The target is an endonuclease domain-containing protein from Bacillaceae, and the sequence here may be just one domain of it. The binding site is mostly helical, bringing together a stretch near each end of the chain and a short piece of loop.

Target sequence: MERRLYNALVLNGYCVQTQVKCGPYRIDLVIGKLAIECDGKASHSFPSQKAHDRKKDAYLRKQGYKVVRISGNSIVNRMPQVLKRVKTRLN

The binder is a 124-residue nanobody, which starts as: EVQLVESGGGLVQPGGSLRLSCAASGFTFSKYYMSWVRQAPGKGLEWIGRISSSGTTKYNPSLESLVTISRDNSKNTLYLQMNSLRAEDTATYYCARISAYIIGGLLDVGGVVWGQGTTVTVSS

Every structure and every effect on binding described here is computed, not measured.

At the start, the binder's framework residues Val37, Leu45, Trp47 and Trp114 cover target Tyr6, Asn7, Val10, Leu11 and Gly13. From the CDR3 loop, Ile98, Val109 and Val112 gather around target Leu11, while binder Leu106 reaches the helix near the target's C-terminus. Each step mutates the incumbent, the best design so far.

## Step 1: positions 109 and 112

Does Val109→Tyr/Val112→Lys compromise binding relative to the incumbent? Yes, the prediction is far worse. Both valines lie against target Leu11, with Val109 also meeting target Ala8, and the variant cannot be placed reliably. Bulk or charge may disrupt this nonpolar patch, but either mutation could be responsible.

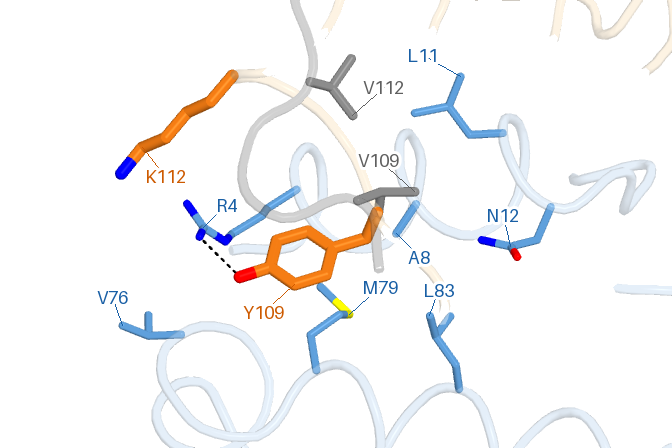
Val109→Tyr/Val112→Lys near target Ala8 and Leu11, with old side chains gray, new ones orange and target residues blue. These views use one predicted model apiece and draw its polar contacts as dashes; the description keeps to bonds found in a majority of the models.

## Step 2: position 96

Following Ala96→Trp, how does the binder compare with the incumbent? It is predicted to bind far worse. The alanine, at the base of CDR3, only grazes target Leu11. With tryptophan no dependable complex emerges, perhaps because its large ring has no room.

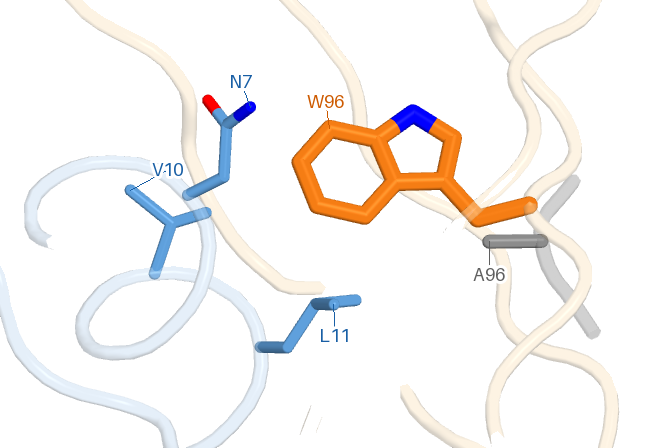
Ala96→Trp with target Asn7, Val10 and Leu11.

## Step 3: position 104

How does Gly104→Ala fare? About equally, by prediction. The CDR3 glycine brushes target Lys87, whereas alanine makes a backbone hydrogen bond to it. That brings no evident advantage, and glycine stays.

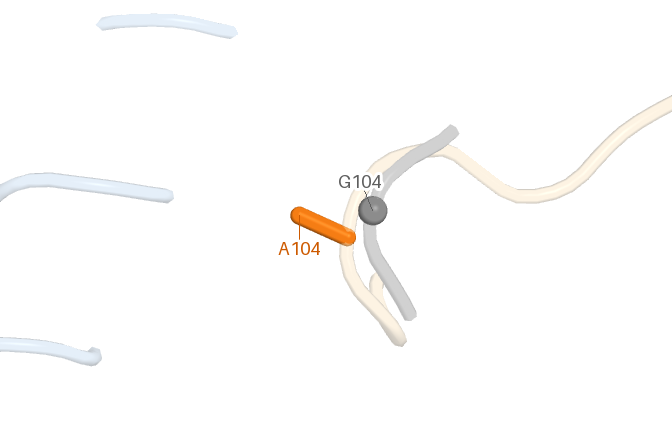
Gly104→Ala, with no target residue near enough to draw.

## Step 4: positions 105 and 107

Does Gly105→Asn/Leu107→Gln weaken binding? Yes, the computed loss is large. In the incumbent's CDR3, Gly105 skims target Lys87 and Leu107 makes a backbone hydrogen bond to target Asn12. The variant's placement is uncertain, so contacts cannot tell us which mutation hurts.

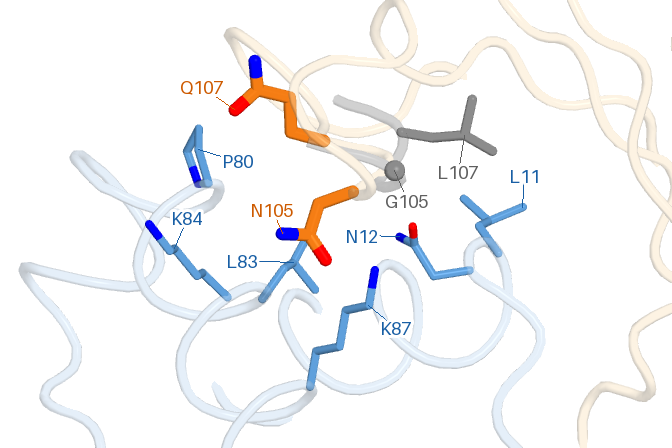
Gly105→Asn/Leu107→Gln with target Leu11, Asn12 and Lys87.

## Step 5: positions 96 and 109

After Ala96→Ile/Val109→Tyr, how does binding compare? It is predicted to be far worse. Both mutations enlarge side chains beside target Leu11, and no convincing arrangement remains. Crowding is plausible, although tyrosine again comes with a partner and cannot take the blame alone.

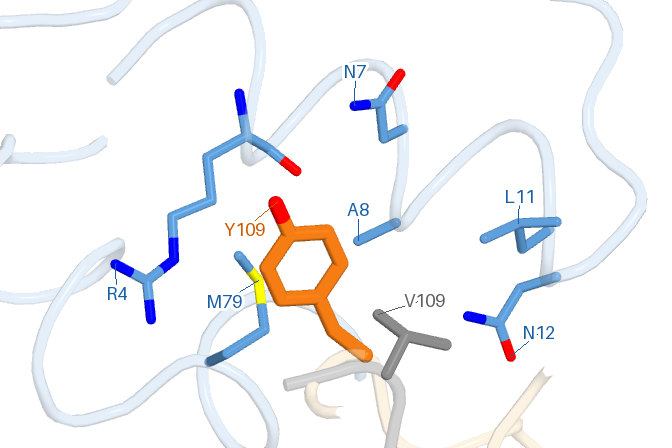
Val109→Tyr with target Ala8, Leu11 and Met79.

## Step 6: position 35

How does Ser35→Arg fare against the incumbent? Far worse, in the prediction. This CDR1 serine just reaches target Leu11, and the variant finds no reliable fit. A long, charged side chain probably suits that nonpolar neighborhood poorly.

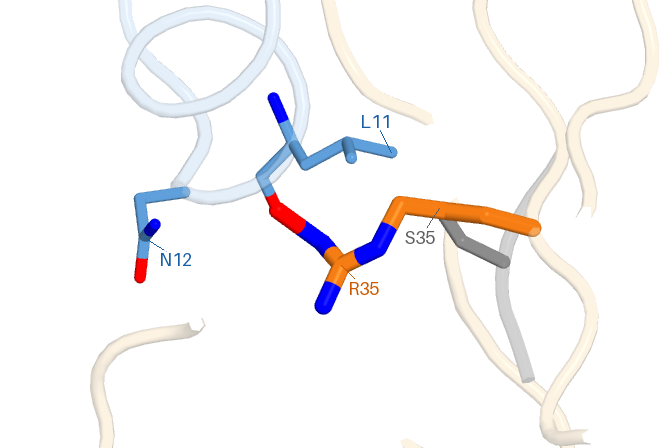
Ser35→Arg with target Leu11 and Asn12.

## Step 7: positions 96 and 112

Does Ala96→Gly/Val112→Leu compromise binding? Yes, predicted binding falls sharply. Binder Val112 rests on target Leu11 and binder Ala96 grazes it, but their replacements cannot be located with confidence. Glycine might loosen the loop's base, or leucine might be the wrong shape.

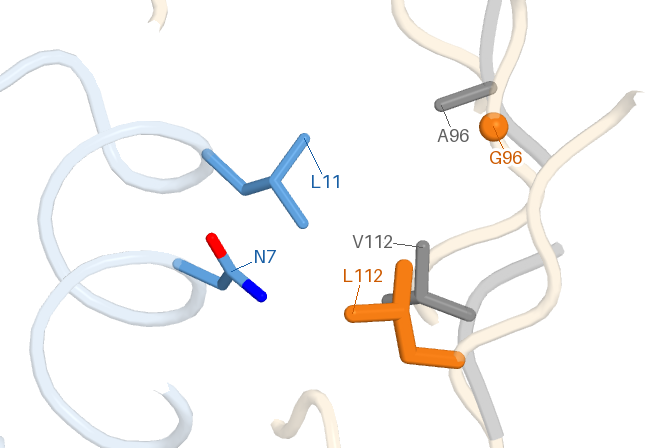
Ala96→Gly/Val112→Leu with target Asn7 and Leu11.

## Step 8: positions 106 and 107

Following Leu106→Gln/Leu107→Thr, where does the binder stand? It is expected to bind worse. Leu106 lies against target Leu83, Lys84 and Lys87, while Leu107 has its backbone bond to target Asn12. The new geometry is unclear. Lysine stems are hydrocarbon, so making the loop more polar may sacrifice useful packing.

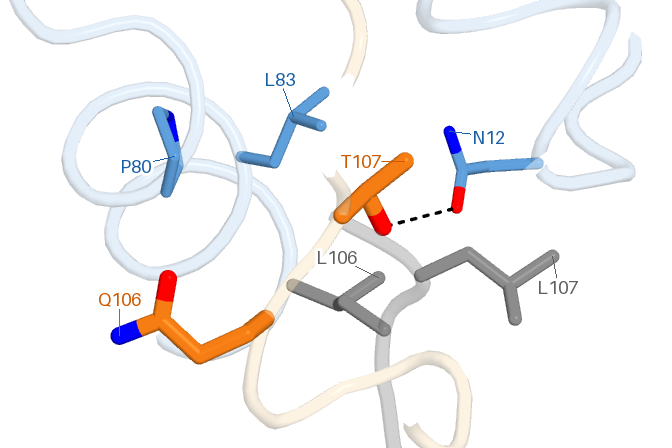
Leu106→Gln/Leu107→Thr with target Asn12, Pro80 and Leu83, the old binder overlaid on the new pose.

## Step 9: position 35

How would you sum up Ser35→Thr against the incumbent? Its predicted binding is about the same. Both small hydroxyl-bearing residues touch target Leu11 only lightly. The extra methyl seems tolerated, but serine is retained.

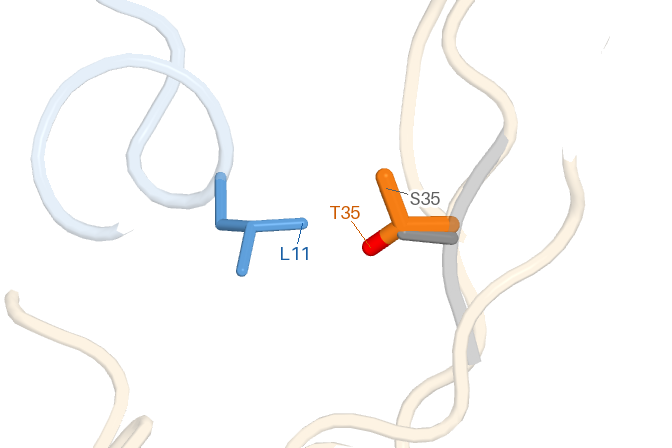
Ser35→Thr with target Leu11.

## Step 10: positions 96 and 106

Does Ala96→Thr/Leu106→Asp set binding back? Yes, it is computed to be worse, with no trustworthy picture of the complex. Aspartate might seem a natural partner for target Lys84 and Lys87, but it lacks leucine's nonpolar surface. Threonine near target Leu11 could also contribute.

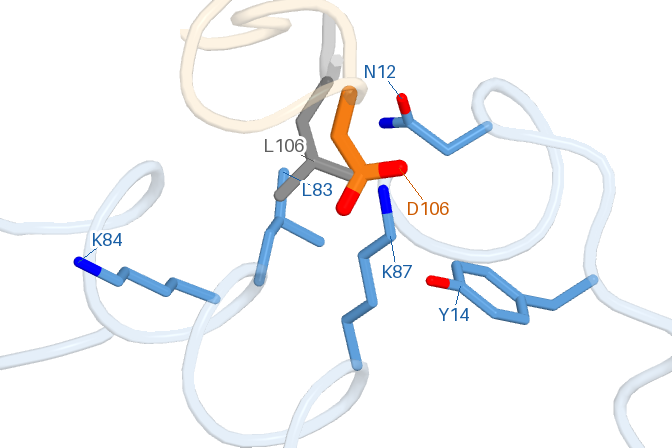
Leu106→Asp with target Leu83, Lys84 and Lys87.

## Step 11: positions 35 and 105

With Ser35→Gly/Gly105→Ile, how does the binder compare? It is predicted to bind far worse. The original residues merely brush target Leu11 and Lys87, respectively, and the variant's position is unresolved. Such light contacts do not explain the loss.

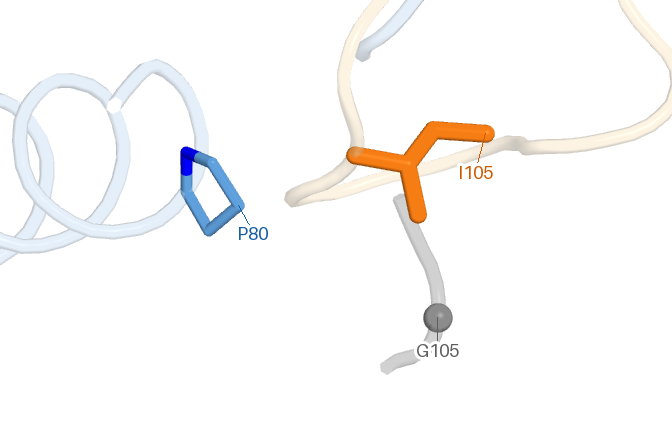
Gly105→Ile with target Pro80, the old binder overlaid on the new pose.

## Step 12: positions 109 and 110

Briefly, how does Val109→Met/Gly110→Glu fare? Far better, by prediction, and both mutations enter the incumbent. Methionine keeps valine's contacts with target Ala8 and Leu11 and extends to target Met79, while binder Leu107 gains packing against target Asn12.

A long, flexible, nonpolar side chain plausibly bridges the target's two helices. Neither glycine nor glutamate at 110 contacts the target steadily, but glutamate could influence the loop's shape, so the credit belongs to the pair.

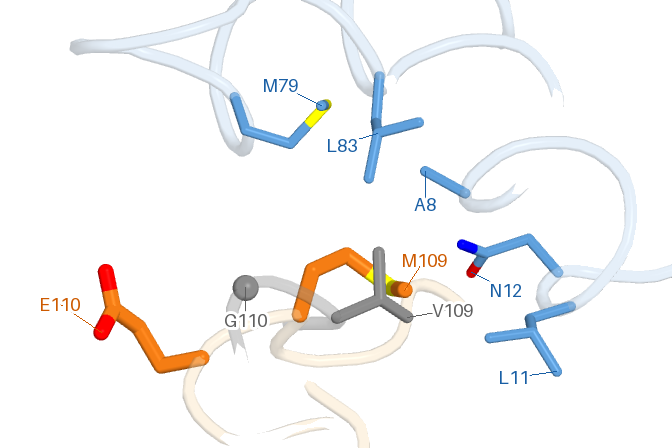
Val109→Met/Gly110→Glu with target Ala8, Leu11 and Met79.

## Step 13: position 107

Does Leu107→His compromise binding relative to this new incumbent? No, it is a predicted improvement and is carried forward. Histidine preserves the packing and backbone hydrogen bond with target Asn12 but gives up target Leu11. Binder Met109 also leaves that leucine, while binder Leu106 gains contact with target Asn12. A polar ring may suit the asparagine's amide better and let the loop settle around it.

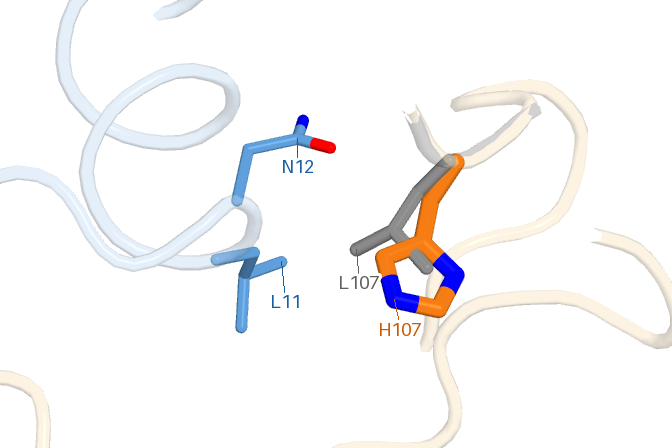
Leu107→His with target Leu11 and Asn12.

## Step 14: position 105

Following Gly105→Lys, how does binding compare? The prediction is far worse. Glycine skims target Asn12 and Lys87, whereas lysine only brushes target Pro80. The backbone hydrogen bond that the incumbent now makes from Gly104 to target Lys87 disappears, and binder Leu106 loses target Lys84. The loop may need glycine's flexibility, or the target's lysines may repel the added charge.

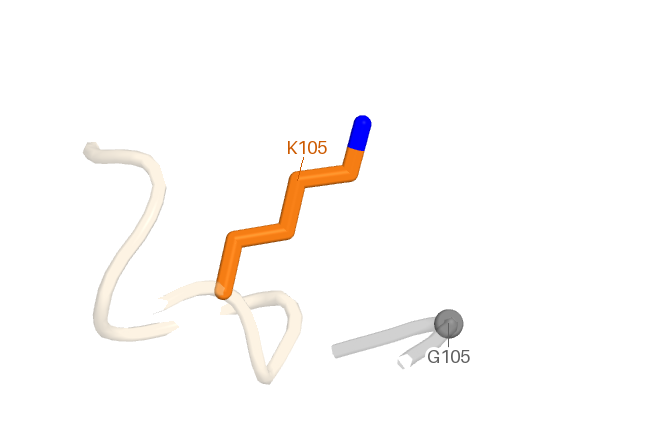
Gly105→Lys, the old binder overlaid on the new pose, with no target residue near enough to draw.

## Step 15: positions 104 and 112

How does Gly104→Arg/Val112→Tyr fare against the incumbent? Far worse, as modelled. Gly104 bonds through the backbone to target Lys87 and Val112 sits against target Leu11, but the variant has no well-defined fit. Charge repulsion at the first site and crowding at the second are both possible.

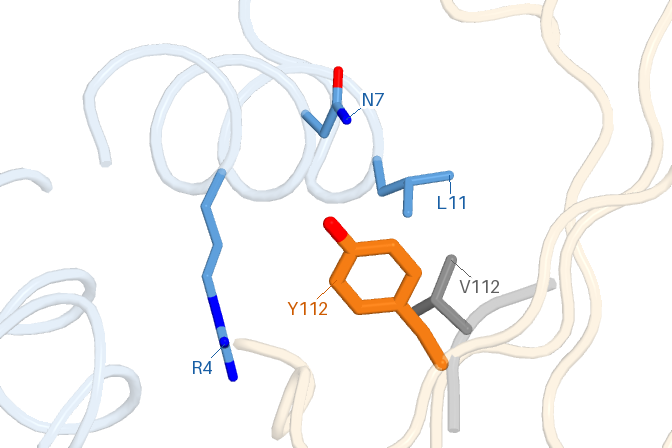
Val112→Tyr with target Arg4, Asn7 and Leu11.

## Step 16: position 104

Does Gly104→Phe compromise binding? Yes, it is predicted to bind worse. Phenylalanine keeps the backbone bond to target Lys87 and leans on target Lys84, and binder Met109 regains target Leu11. However, binder Leu106 loses its contact with that same Lys84, suggesting that the ring displaces a more useful interaction.

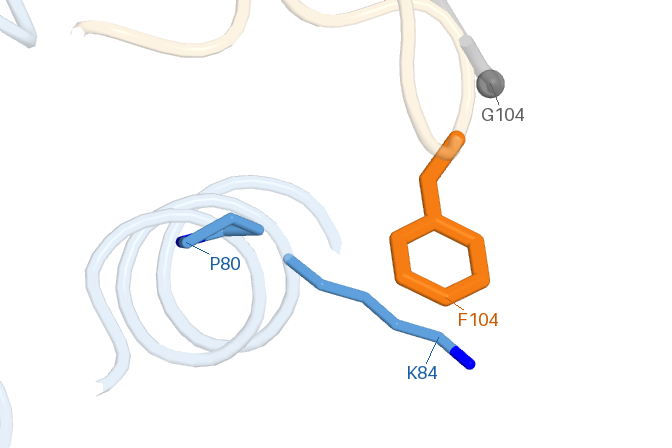
Gly104→Phe with target Pro80 and Lys84.

## Step 17: position 106

After Leu106→Tyr, how does the binder compare with the incumbent? Its computed binding is worse. On the target, tyrosine retains Asn12, Leu83 and Lys87, drops Lys84, and adds packing and a hydrogen bond with Tyr14. Binder Ile103 gains target Pro80, but binder Gly104 loses its bond to target Lys87. Accommodating the ring seems to cost more than the new contacts return.

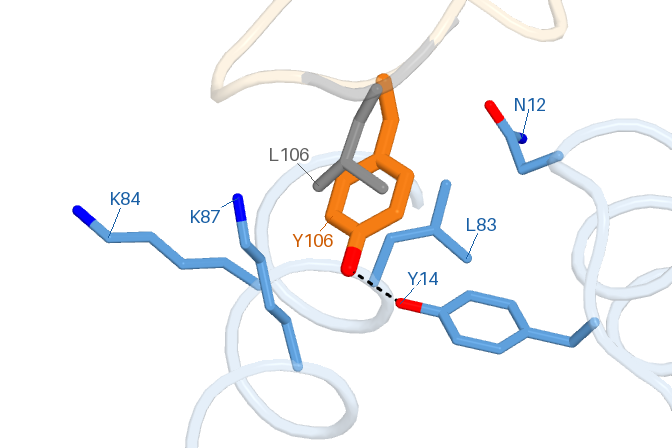
Leu106→Tyr with target Asn12, Tyr14, Leu83, Lys84 and Lys87.

## What the target wants

The best design overall carries Leu107→His/Val109→Met/Gly110→Glu. It is predicted to bind far better than the start, with a confidently modelled interface.

Final sequence: EVQLVESGGGLVQPGGSLRLSCAASGFTFSKYYMSWVRQAPGKGLEWIGRISSSGTTKYNPSLESLVTISRDNSKNTLYLQMNSLRAEDTATYYCARISAYIIGGLHDMEGVVWGQGTTVTVSS

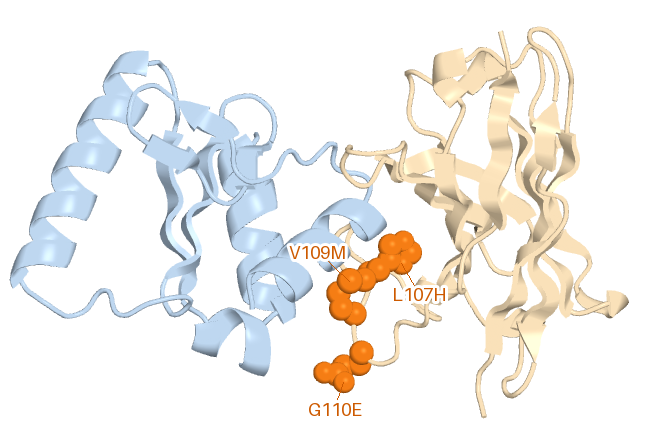
The final complex, with the target pale blue, the binder pale orange and the side chains that differ from the start as orange spheres.

So what do the predictions favor? First, a largely nonpolar face for the target helix bearing Tyr6, Val10 and Leu11. Binder Val37, Leu45, Trp47, Ile98, Val112 and Trp114 supply it, although only Val112 among them is varied here, and never alone.

Second, they favor a CDR3 that spans both helices. That means leucine at 106 against target Leu83, Lys84 and Lys87, histidine at 107 beside target Asn12, and flexible methionine at 109, accompanied by Glu110, reaching target Ala8 and Met79. Small residues at binder 104 and glycine at 105 appear to suit this loop and its backbone bonds to target Asn12 and Lys87.

The predictions argue against large side chains at binder 35, 96, 104 and 105, and against tyrosine at 106. Less certainly, because those mutations come in pairs, they discourage polar residues at 106, tyrosine at 109 and replacing Val112. They favor a new contact when it leaves the loop's hold on target Asn12, Lys84 and Lys87 intact.